# Shaping an antibody Fv against MazF

The starting design was an antibody Fv that sat across the N-terminus of a putative bacterial endoribonuclease, MazF, and a neighbouring proline-containing loop. All structures and outcomes here were computed rather than measured, so every statement about binding is a prediction from a modelled interface.

Target sequence: MAYESMRGALVTVAMQGDFGKPRPALVIQADQFSVHPSVTVLPVTSMLVTAPLLRVTIEPTPENGLQKPSQVMVDKVLTVKREKLGPPIGRIDMAVMVQVERCLAVFLGIAK

Starting design: VH: QVQLQESGPGLVKPSETLSLTCTVSGFSVGSSALHWVRQAPGKGLEWLGVIERNGSTHYNTPFTSRLTISVDTSKNQFSLKLSSVTAADTAVYYCARFRNFSIYHWGQGTLVTVSS VL: EIVLTQSPDFQSVTPKEKVTITCRASQSVSRYLHWYQQKPDQSPKLLIKHVSNLLSGIPSRFSGSGSGTDFTLTINSLEAEDAATYYCQQDKSELITFGQGTKLEIK

Here is the predicted structure of the unmutated complex.
């Protein structure tokens, strides 16, 4: 049971690929849709590449629960059934969330 | 710095109401779910209940008729009232904060003894 | 109500040895299982959240594993300061419960 906001949380999700192994994902869905049966997320990977418009790098912190440097994959928006979410492992800080939001707006053609 | 501090009478007579206050700093009482947990001397931890950010409360089953948890946002405090106490309610009482998806911040605890 | 049963209730251990504490839930808690350490006259301290997520500042000799109903806390090489009581806790349900505790002492 979660007693705090899910937007900005890092959760584990069972995804296609990687042999069905649960992977971290960033919840980007607004809390006003918290009862919706699906959750929209961005996958998180520890396979680091140089792609500043499509990847936002996160260093591990006590708050975010990551064990090693990782990247949010801004170009891989997914909507999954809520039952596929594991418990949250942590939360990214607001500065990182703002960065993700900016990249996503550009990627989706909302910002020029 | 996040801090939680329990306060209240250390001695309460049987059949009376146990009343404790948790004063918090470093965050607003309205921003987190807030819990009460107790521990009888030499015994384990027993969860009493929670007040959620929206004011909803959930109480452990044995306490549903006796327990009230409430918030005072103007004083940045939340409190516990446990009515009709007996010697079985003698315990150290902890307030605690749910943060980063776990019960993470704890007060130092305060001993309440129920005795004539 | 989800009952958490720890084993053993008490263990006397020698420094440097590996210690294993188990927690069994009466019904599945998925991965909503956490471990706390409590030293005498202190508040509980969260060690591990969601089965295996070690909190910052907790020594790497602590680890957690399991899922569903069977969970384990492991201390790889016991240190003297690890003498404490350990509790598992679940928050899968709205009714949060703790295990009865496992007390570790140094031989």
């Amino acid at each position: 049971m979660a007693y705090e906001s899910m937007r900005g949380a890092l959760v584990t999700v069972a995804m296609q690929g990687d042999f069905g192994k649960p992977r971290p994902a960033l919840v980007i869905q607004a809390d006003q849709f918290s009862v919706h049966p699906s959750v929209t997320v961005l996958p998180v990977t520890s396979m680091l590449v140089t792609a500043p418009l499509l990847r936002v790098t996160i260093e591990p912190t006590p708050e975010n629960g990551l064990q090693k440097p990782s990247q949010v994959m801004v170009d891989k928006v997914l909507t999954v059934k809520r039952e596929k979410l594991g418990p949250p492992i942590g939360r990214i800080d607001m500065a990182v969330m703002v960065q993700v939001e900016r990249c996503l707006a550009v990627f989706l053609g909302i910002a020029k | 710095q996040v801090q939680l501090q329990e306060s209240g009478p250390g001695l309460v007579k049987p059949s009376e109401t146990l009343s404790l206050t948790c004063t918090v700093s470093g965050f607003s009482v309205g921003s987190s779910a807030l819990h009460w947990v107790r521990q009888a001397p030499g015994k384990g931890l027993e969860w009493l209940g929670v007040i959620e950010r929206n004011g909803s409360t959930h109480y452990n089953t044995p306490f549903t008729s006796r327990l009230t948890i409430s918030v005072d946002t103007s004083k940045n405090q939340f409190s516990l009232k446990l009515s009709s106490v007996t010697a079985a309610d003698t315990a150290v009482y902890y307030c605690a904060r749910f943060r980063n998806f776990s019960i993470y911040h704890w007060g130092q605890g305060t001993l309440v003894t129920v005795s004539s | 109500e989800i009952v958490l049963t720890q084993s053993p209730d008490f263990q006397s251990v020698t420094p440097k040895e590996k210690v294993t504490i188990t927690c069994r839930a009466s019904q599945s808690v998925s991965r909503y299982l956490h471990w706390y350490q409590q030293k005498p006259d202190q508040s509980p301290k969260l060690l591990i959240k969601h089965v295996s997520n070690l909190l910052s500042g907790i020594p790497s000799r602590f680890s957690g594993s399991g899922s569903g109903t069977d969970f384990t806390l492991t201390i790889n090489s016991l240190e003297a300061e690890d003498a404490a009581t350990y509790y598992c806790q679940q928050d899968k349900s709205e009714l949060i419960t703790f295990g009865q505790g496992t007390k570790l002492e140094i031989k």

Binder residues are marked VH or VL, and all others belong to the target. Numbering runs sequentially along each chain and follows no antibody scheme.

Target Y3 lay among VH A33, VH H35, VH V50, VH E52, VH F98 and VL I96. In CDR-H3, VH F101 reached from the target's N-terminus to P88, G90 and R91, while VH R99 formed a salt bridge with E4. Alongside, VL R31, VL Y32 and VL H50 gathered around target P87.

## CDR-H3 and the pocket around target Y3

Step 1 combined VH F98I/N100V/F101L with VL Y32L. The three aromatic residues had covered target Y3, the surface around P88, and P87, while VH N100 had hydrogen-bonded to E4 and E63. Predicted affinity was lower than for the parent sequence, meaning the best design so far. The variant could not be placed reliably on the target, so its contacts were unknown, though losing three rings may have left too little packing surface.

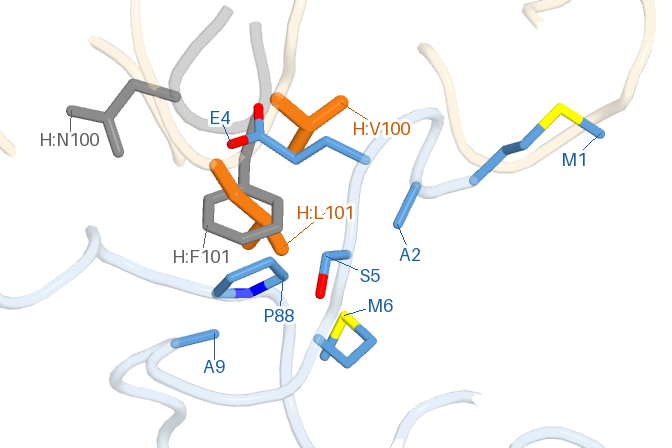
VH F101L/N100V laid onto the parent's pose near target E4, A9 and P88, with old side chains gray, new ones orange and target residues blue. Dashes in these pictures mark polar contacts in a single prediction; some don't hold up in repeat predictions, and the text doesn't count them.

Step 2 introduced VH A33V/E52D and VL K92S/E94P. Both VH residues had bordered target Y3; VL E94 had rested against M1, which VL K92 only grazed. The variant was a poorer predicted binder. With no dependable structure, a distorted Y3 pocket and a proline-stiffened CDR-L3 remained only possible explanations.

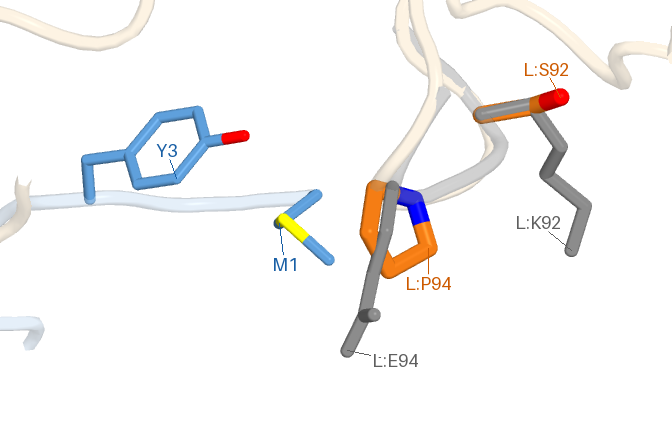
VL E94P/K92S laid onto the parent's pose beside target M1 and Y3.

In step 3, VH F101I accompanied VL Y32W/K49S/E94D. Besides the central phenylalanine, this replaced residues touching target P87, the I89 backbone and M1, respectively. The design was predicted to bind more weakly. Its position was uncertain, and no single mutation could be blamed.

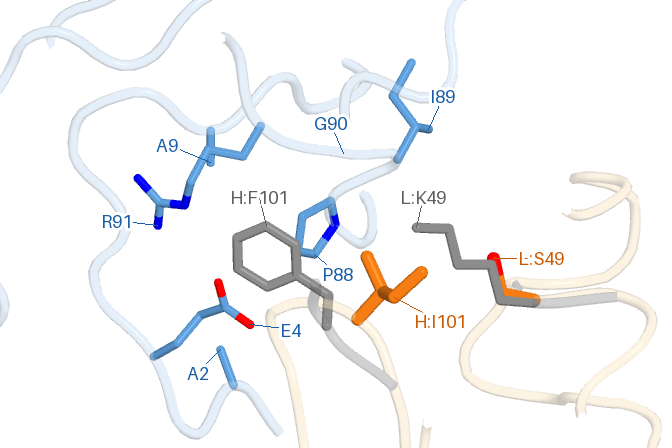
VH F101I and VL K49S superimposed on the parent's pose near target E4, P88 and I89.

Step 4 made VH F101K alone, replacing the ring that lay against target A2, E4, A9, P88, G90 and R91. The mutation was predicted to be damaging, and no clear binding arrangement emerged. Although lysine might pair with E4, much of this surface is nonpolar, and a flexible, charged chain beside R91 was probably a poor substitute for a flat ring.

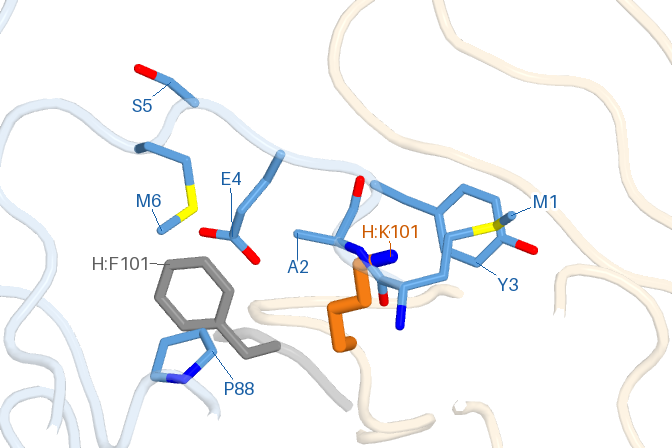
VH F101K laid onto the parent's pose near target A2, E4 and P88.

Step 5 tested VH R53K/S56T/F98E. VH R53 had brushed target Y3, E4 and S5, VH S56 had no lasting contact, and VH F98 had pressed against Y3. By the model, the variant was less likely to bind. It gave no trustworthy complex, but the cost of burying a carboxylate beside Y3 was a plausible cause.

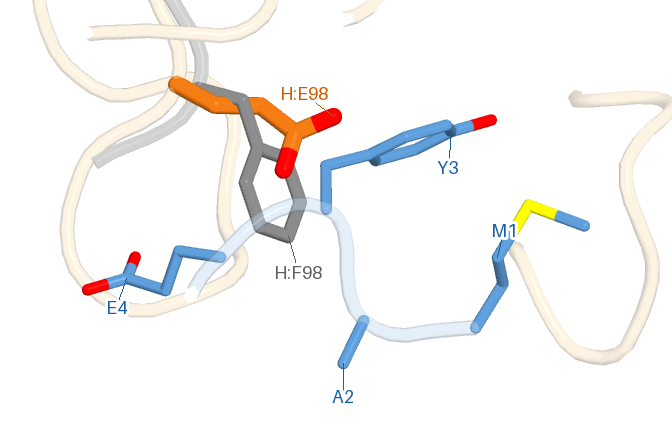
VH F98E superimposed on the parent's pose beside target Y3 and E4.

Step 6 joined VH F98M to VL N53M/D91F/I96V. VH F98 and VL I96 had flanked target Y3, VL D91 had made a backbone hydrogen bond with M1, and VL N53 had skimmed I89. Predicted affinity fell. The binding geometry was unresolved, leaving the effects of the four mutations entangled.

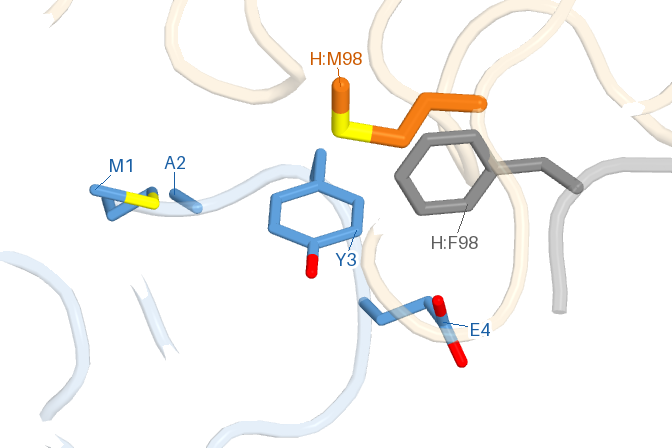
VH F98M with target M1, A2, Y3 and E4.

Step 7 brought in VH H35Y/R53Q/F101I, altering a wall of the Y3 pocket, a glancing contact near target S5, and the ring against P88. This design was predicted to bind more weakly and had no well-defined placement. The larger tyrosine may have crowded the pocket, or the branched isoleucine may have fitted the ring's site badly.

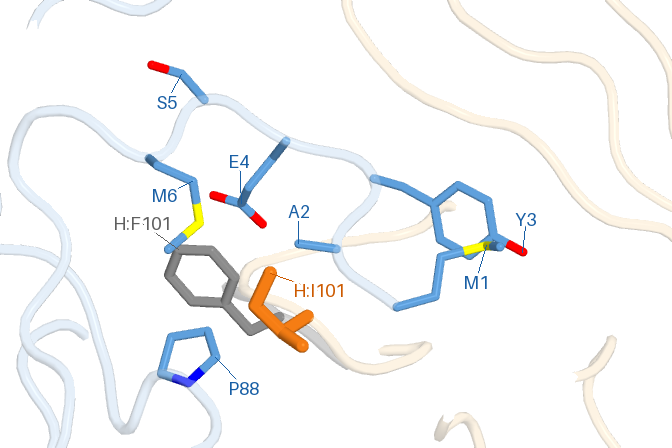
VH F101I laid onto the parent's pose near target A2, E4 and P88.

Step 8 was the single mutation VH F101S, putting a small polar group where phenylalanine had spanned target E4, A9 and P88. The result was a poorer predicted binder. Its contacts could not be established, but because uncharged serine suffered as lysine had, loss of the ring's packing seemed the common cause.

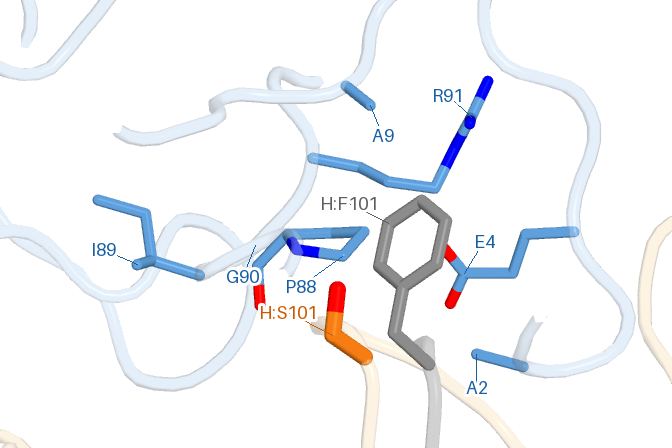
VH F101S with target E4, A9, P88, G90 and R91.

Step 9 made VH F98M by itself, exchanging a ring that had touched target Y3 for a flexible nonpolar chain. Predicted affinity was higher, and the variant became the parent sequence. Methionine contacted both Y3 and E4. VH H58 met Y3 as VH H35 left it, and VL D91 gained a backbone hydrogen bond with A2. Target R91 lost its contact with VH F101 but also its proximity to the like-charged VH R99. Methionine probably let the N-terminus settle more comfortably, which suggested that the loss in step 6 involved the accompanying VL mutations.

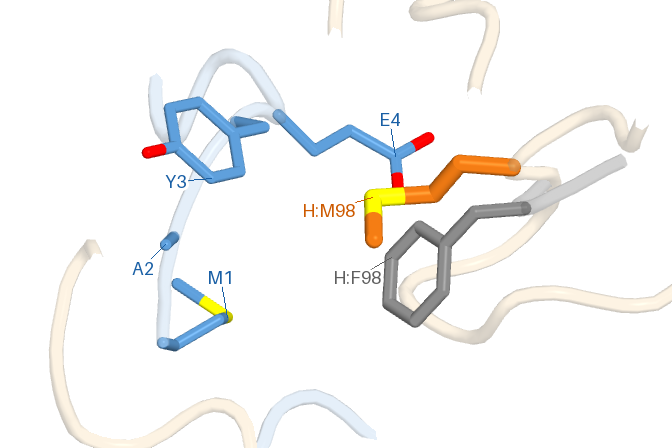
VH F98M beside target Y3 and E4.

## Around target P87 and E63

Step 10, VL Y32F, removed the hydroxyl from a ring that lay against target M1 in the new parent. Predicted affinity was essentially unchanged, and the mutation was not kept. Phenylalanine preserved the M1 contact, so the hydroxyl appeared to contribute little.

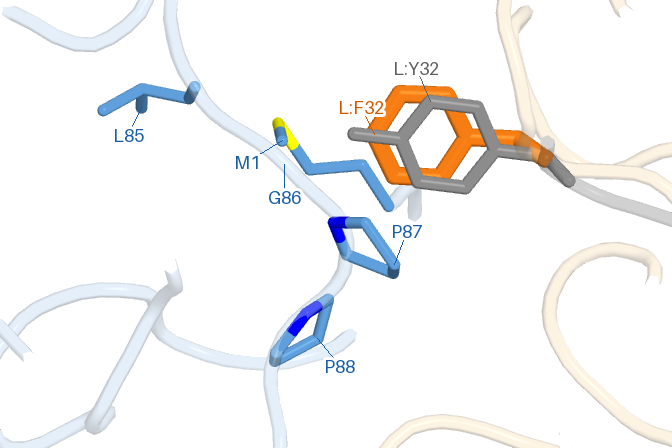
VL Y32F with target M1 and the loop from L85 to P88.

Step 11 introduced VH N100K at a residue that now only skirted target E4, P62, E63, G90 and R91. The change was predicted to be damaging. No reliable structure explained why, although lysine may have crowded the site or been repelled by R91. Nearby glutamates were evidently not enough to favor a positive charge.

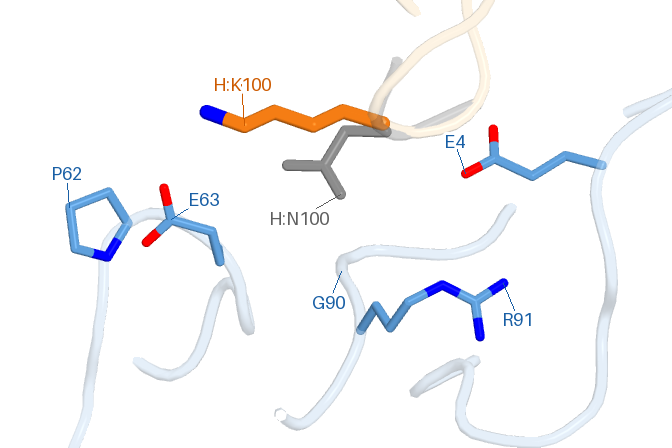
VH N100K among target E4, P62, E63, G90 and R91.

Step 12 combined VH R99Y/S102I with VL R31S. In this parent, VH R99 formed a salt bridge with target E63, VH S102 lightly touched E4, and VL R31 leaned on P87. Predicted affinity was far lower. The complex was too uncertain to show which change mattered.

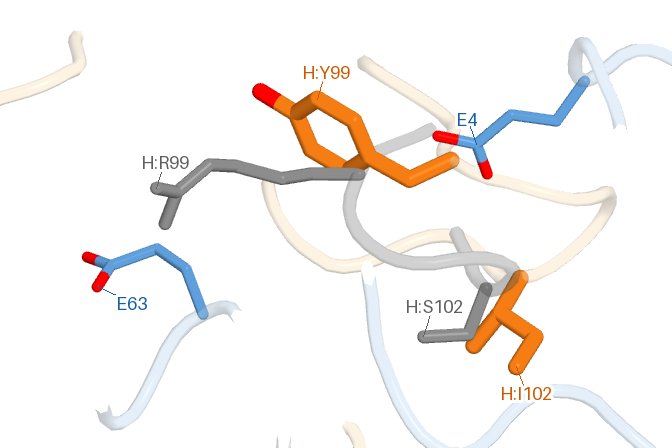
VH R99Y/S102I laid onto the parent's pose near target E4 and E63.

Step 13 isolated VH R99Y, again replacing the arginine paired with target E63. This variant was predicted to bind more tightly and became the parent sequence. Tyrosine made only slight contact with E4 and E63, but VH F101 regained R91. The benefit may therefore have been indirect, through better seating of CDR-H3. The salt bridge was dispensable, and the loss in step 12 presumably required VH S102I, VL R31S or both.

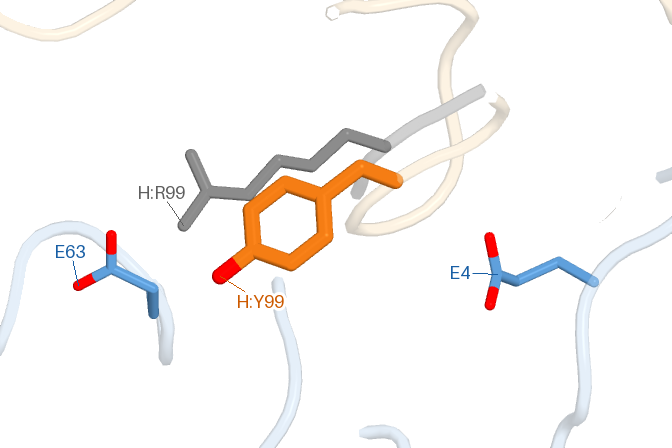
VH R99Y beside target E4 and E63.

## The target's N-terminus and the interface rim

Step 14 paired VH E52L/F101H with VL R31M/Y32V. VH E52 had lined the Y3 pocket, VH F101 had covered the patch around target A9 and P88, and both VL residues had touched P87, with VL Y32 also reaching M1. The variant was a far poorer predicted binder, and its pose shifted. VH L52 still met Y3, but VH H101 now lay against A2, S34 and V35, and VH R53 approached the like-charged R91. Both mutated VL residues and VL H50 lost P87. Weakening the central ring and the P87 contacts together may have let the Fv slide.

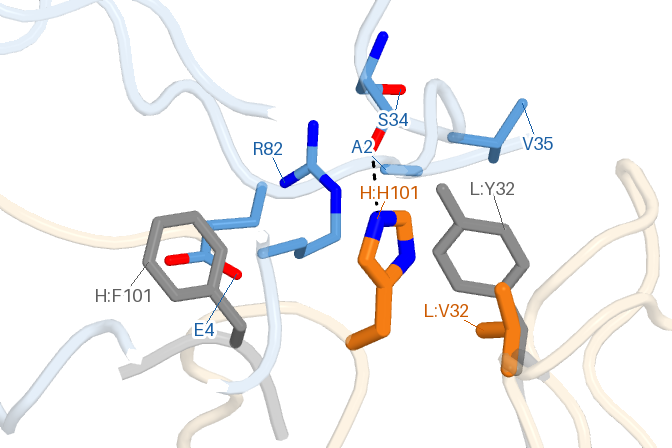
VH F101H and VL Y32V near target A2, E4, S34 and V35, with the parent laid onto the new pose.

Step 15 reversed a charge with VL E94K. The glutamate had rested against target Y3 and hydrogen-bonded to it through its own backbone. The mutation was predicted to be tolerated, with no clear gain, and the parent was retained. Lysine kept both interactions, although VH R53 lost its packing against S5. Charge apparently mattered little to this contact.

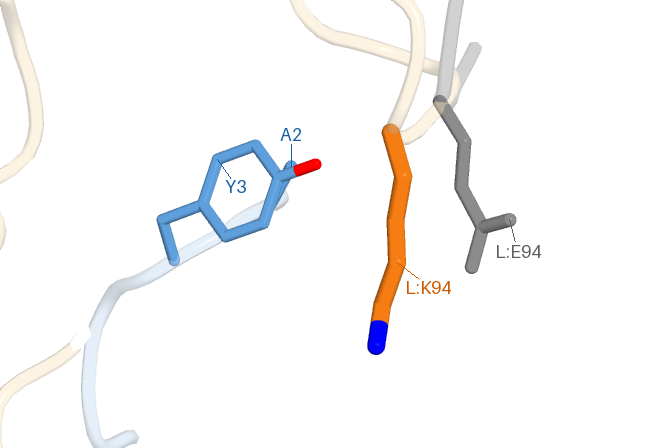
VL E94K beside target A2 and Y3.

Step 16 made VH R53E/F101H and VL H50Y/E94L. VH R53 had formed a hydrogen bond with target S5 and a salt bridge with D31, and VH F101 had occupied its usual patch. VL H50 had held P87 and P88, and VL E94 had touched Y3. By the model, binding was much less likely, and no credible arrangement was found. Repulsion from D31, a more polar central ring and loss of the hydrogen bond from VL H50 to the P88 backbone were all possible causes.

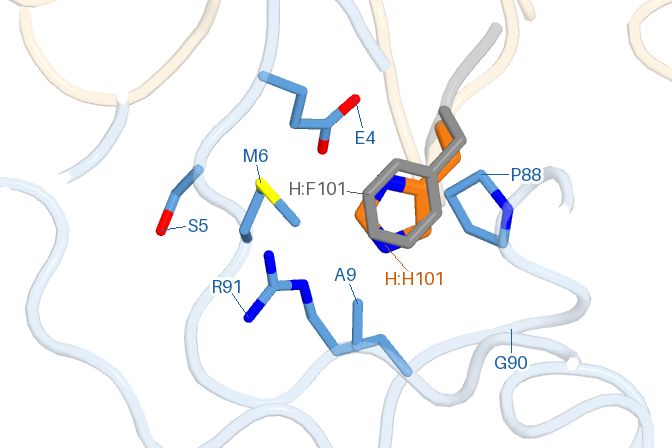
VH F101H with target E4, A9, P88, G90 and R91.

Step 17 combined VH H58K with VL S30R/K92Y. VH H58 had touched target Y3, VL S30 had no persistent partner, and VL K92 had grazed M1. The set was predicted to be advantageous and was carried forward. VH K58 kept the Y3 contact, VL R30 hydrogen-bonded to the backbones of E83 and L85, and VL Y92 made a backbone-to-backbone bond with M1. The backbone of VH N100 also bonded to E4. These added hydrogen bonds probably helped, though no mutation was tested separately.

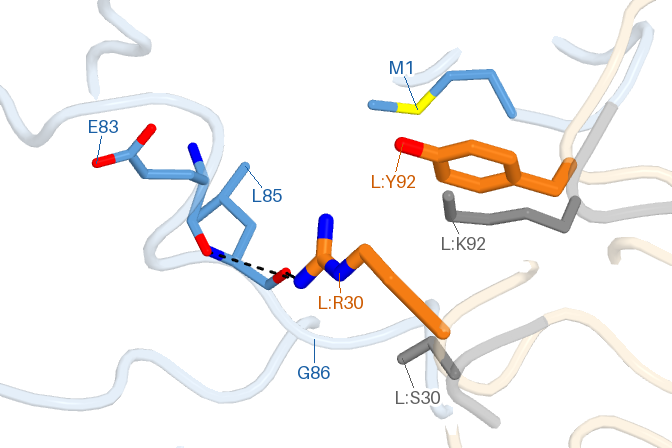
VL S30R/K92Y with target M1, E83, L85 and G86.

Step 18 introduced VH A33P and VL R31A/V51A/E94K. VH A33 and VL E94 had contacted target Y3, VL R31 had lain against P87, and VL V51 had no regular contact. Predicted affinity rose, and all four mutations were kept. The new residues had the same partners as the old, while VH N100 lost its bond to E4, so the contacts did not explain the gain.

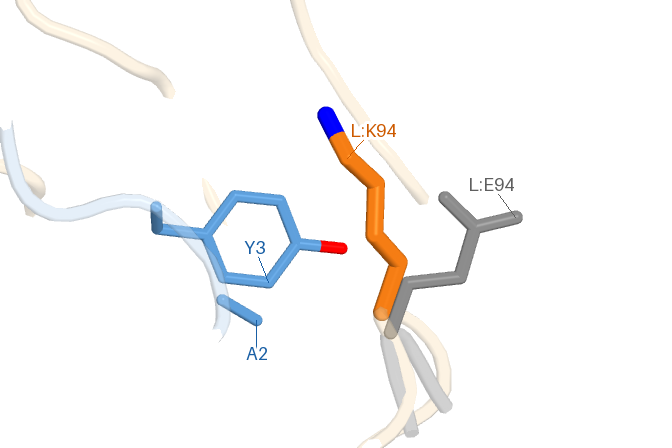
VL E94K next to target A2 and Y3.

## The whole interface

The best design came from step 18 and carried VH A33P/H58K/F98M/R99Y and VL S30R/R31A/V51A/K92Y/E94K. It was a far better predicted binder than the starting design, and its interface was modelled with confidence.

Final design: VH: QVQLQESGPGLVKPSETLSLTCTVSGFSVGSSPLHWVRQAPGKGLEWLGVIERNGSTKYNTPFTSRLTISVDTSKNQFSLKLSSVTAADTAVYYCARMYNFSIYHWGQGTLVTVSS VL: EIVLTQSPDFQSVTPKEKVTITCRASQSVRAYLHWYQQKPDQSPKLLIKHASNLLSGIPSRFSGSGSGTDFTLTINSLEAEDAATYYCQQDYSKLITFGQGTKLEIK

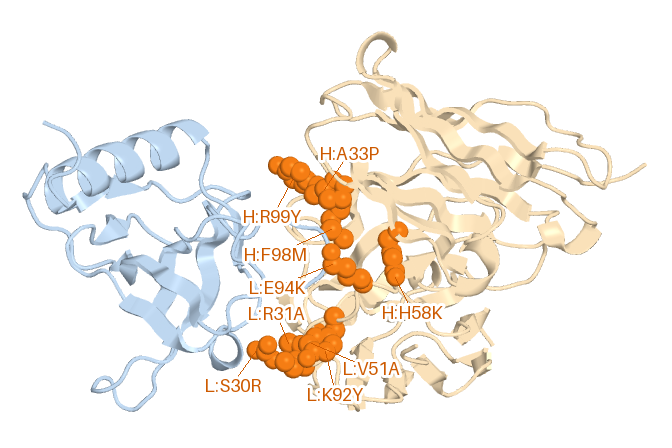
The final complex, with the target pale blue, the binder pale orange and side chains that differ from the start shown as orange spheres.

The predictions favored a binder that held the target's N-terminus and its P87–R91 segment together. Phenylalanine at VH 101 bridged the two. Lysine and serine there each lowered predicted affinity, and leucine, isoleucine and histidine appeared only in combinations that fared worse.

Around target Y3, the favored pocket had flexible, nonpolar methionine at VH 98, supported by VH P33, VH V50, VH E52, VH K58, VL K94 and VL I96. CDR-L3 added hydrogen bonds through its backbone, and VL 94 accepted either charge. At the proline loop, the best design used a ring at VL 32, where tyrosine and phenylalanine were comparable, and histidine at VL 50 to bond to the P88 backbone. Alanine sufficed at VL 31, while a long arginine at VL 30 reached the backbone at E83 and L85.

The predictions did not favor positive CDR-H3 side chains simply because target glutamates lay nearby: tyrosine outperformed arginine at VH 99, and asparagine outperformed lysine at VH 100. More tentatively, since the evidence came from combined mutations, they argued against acidic residues at VH 53 or VH 98 and against replacing the VL 32 ring with an aliphatic side chain.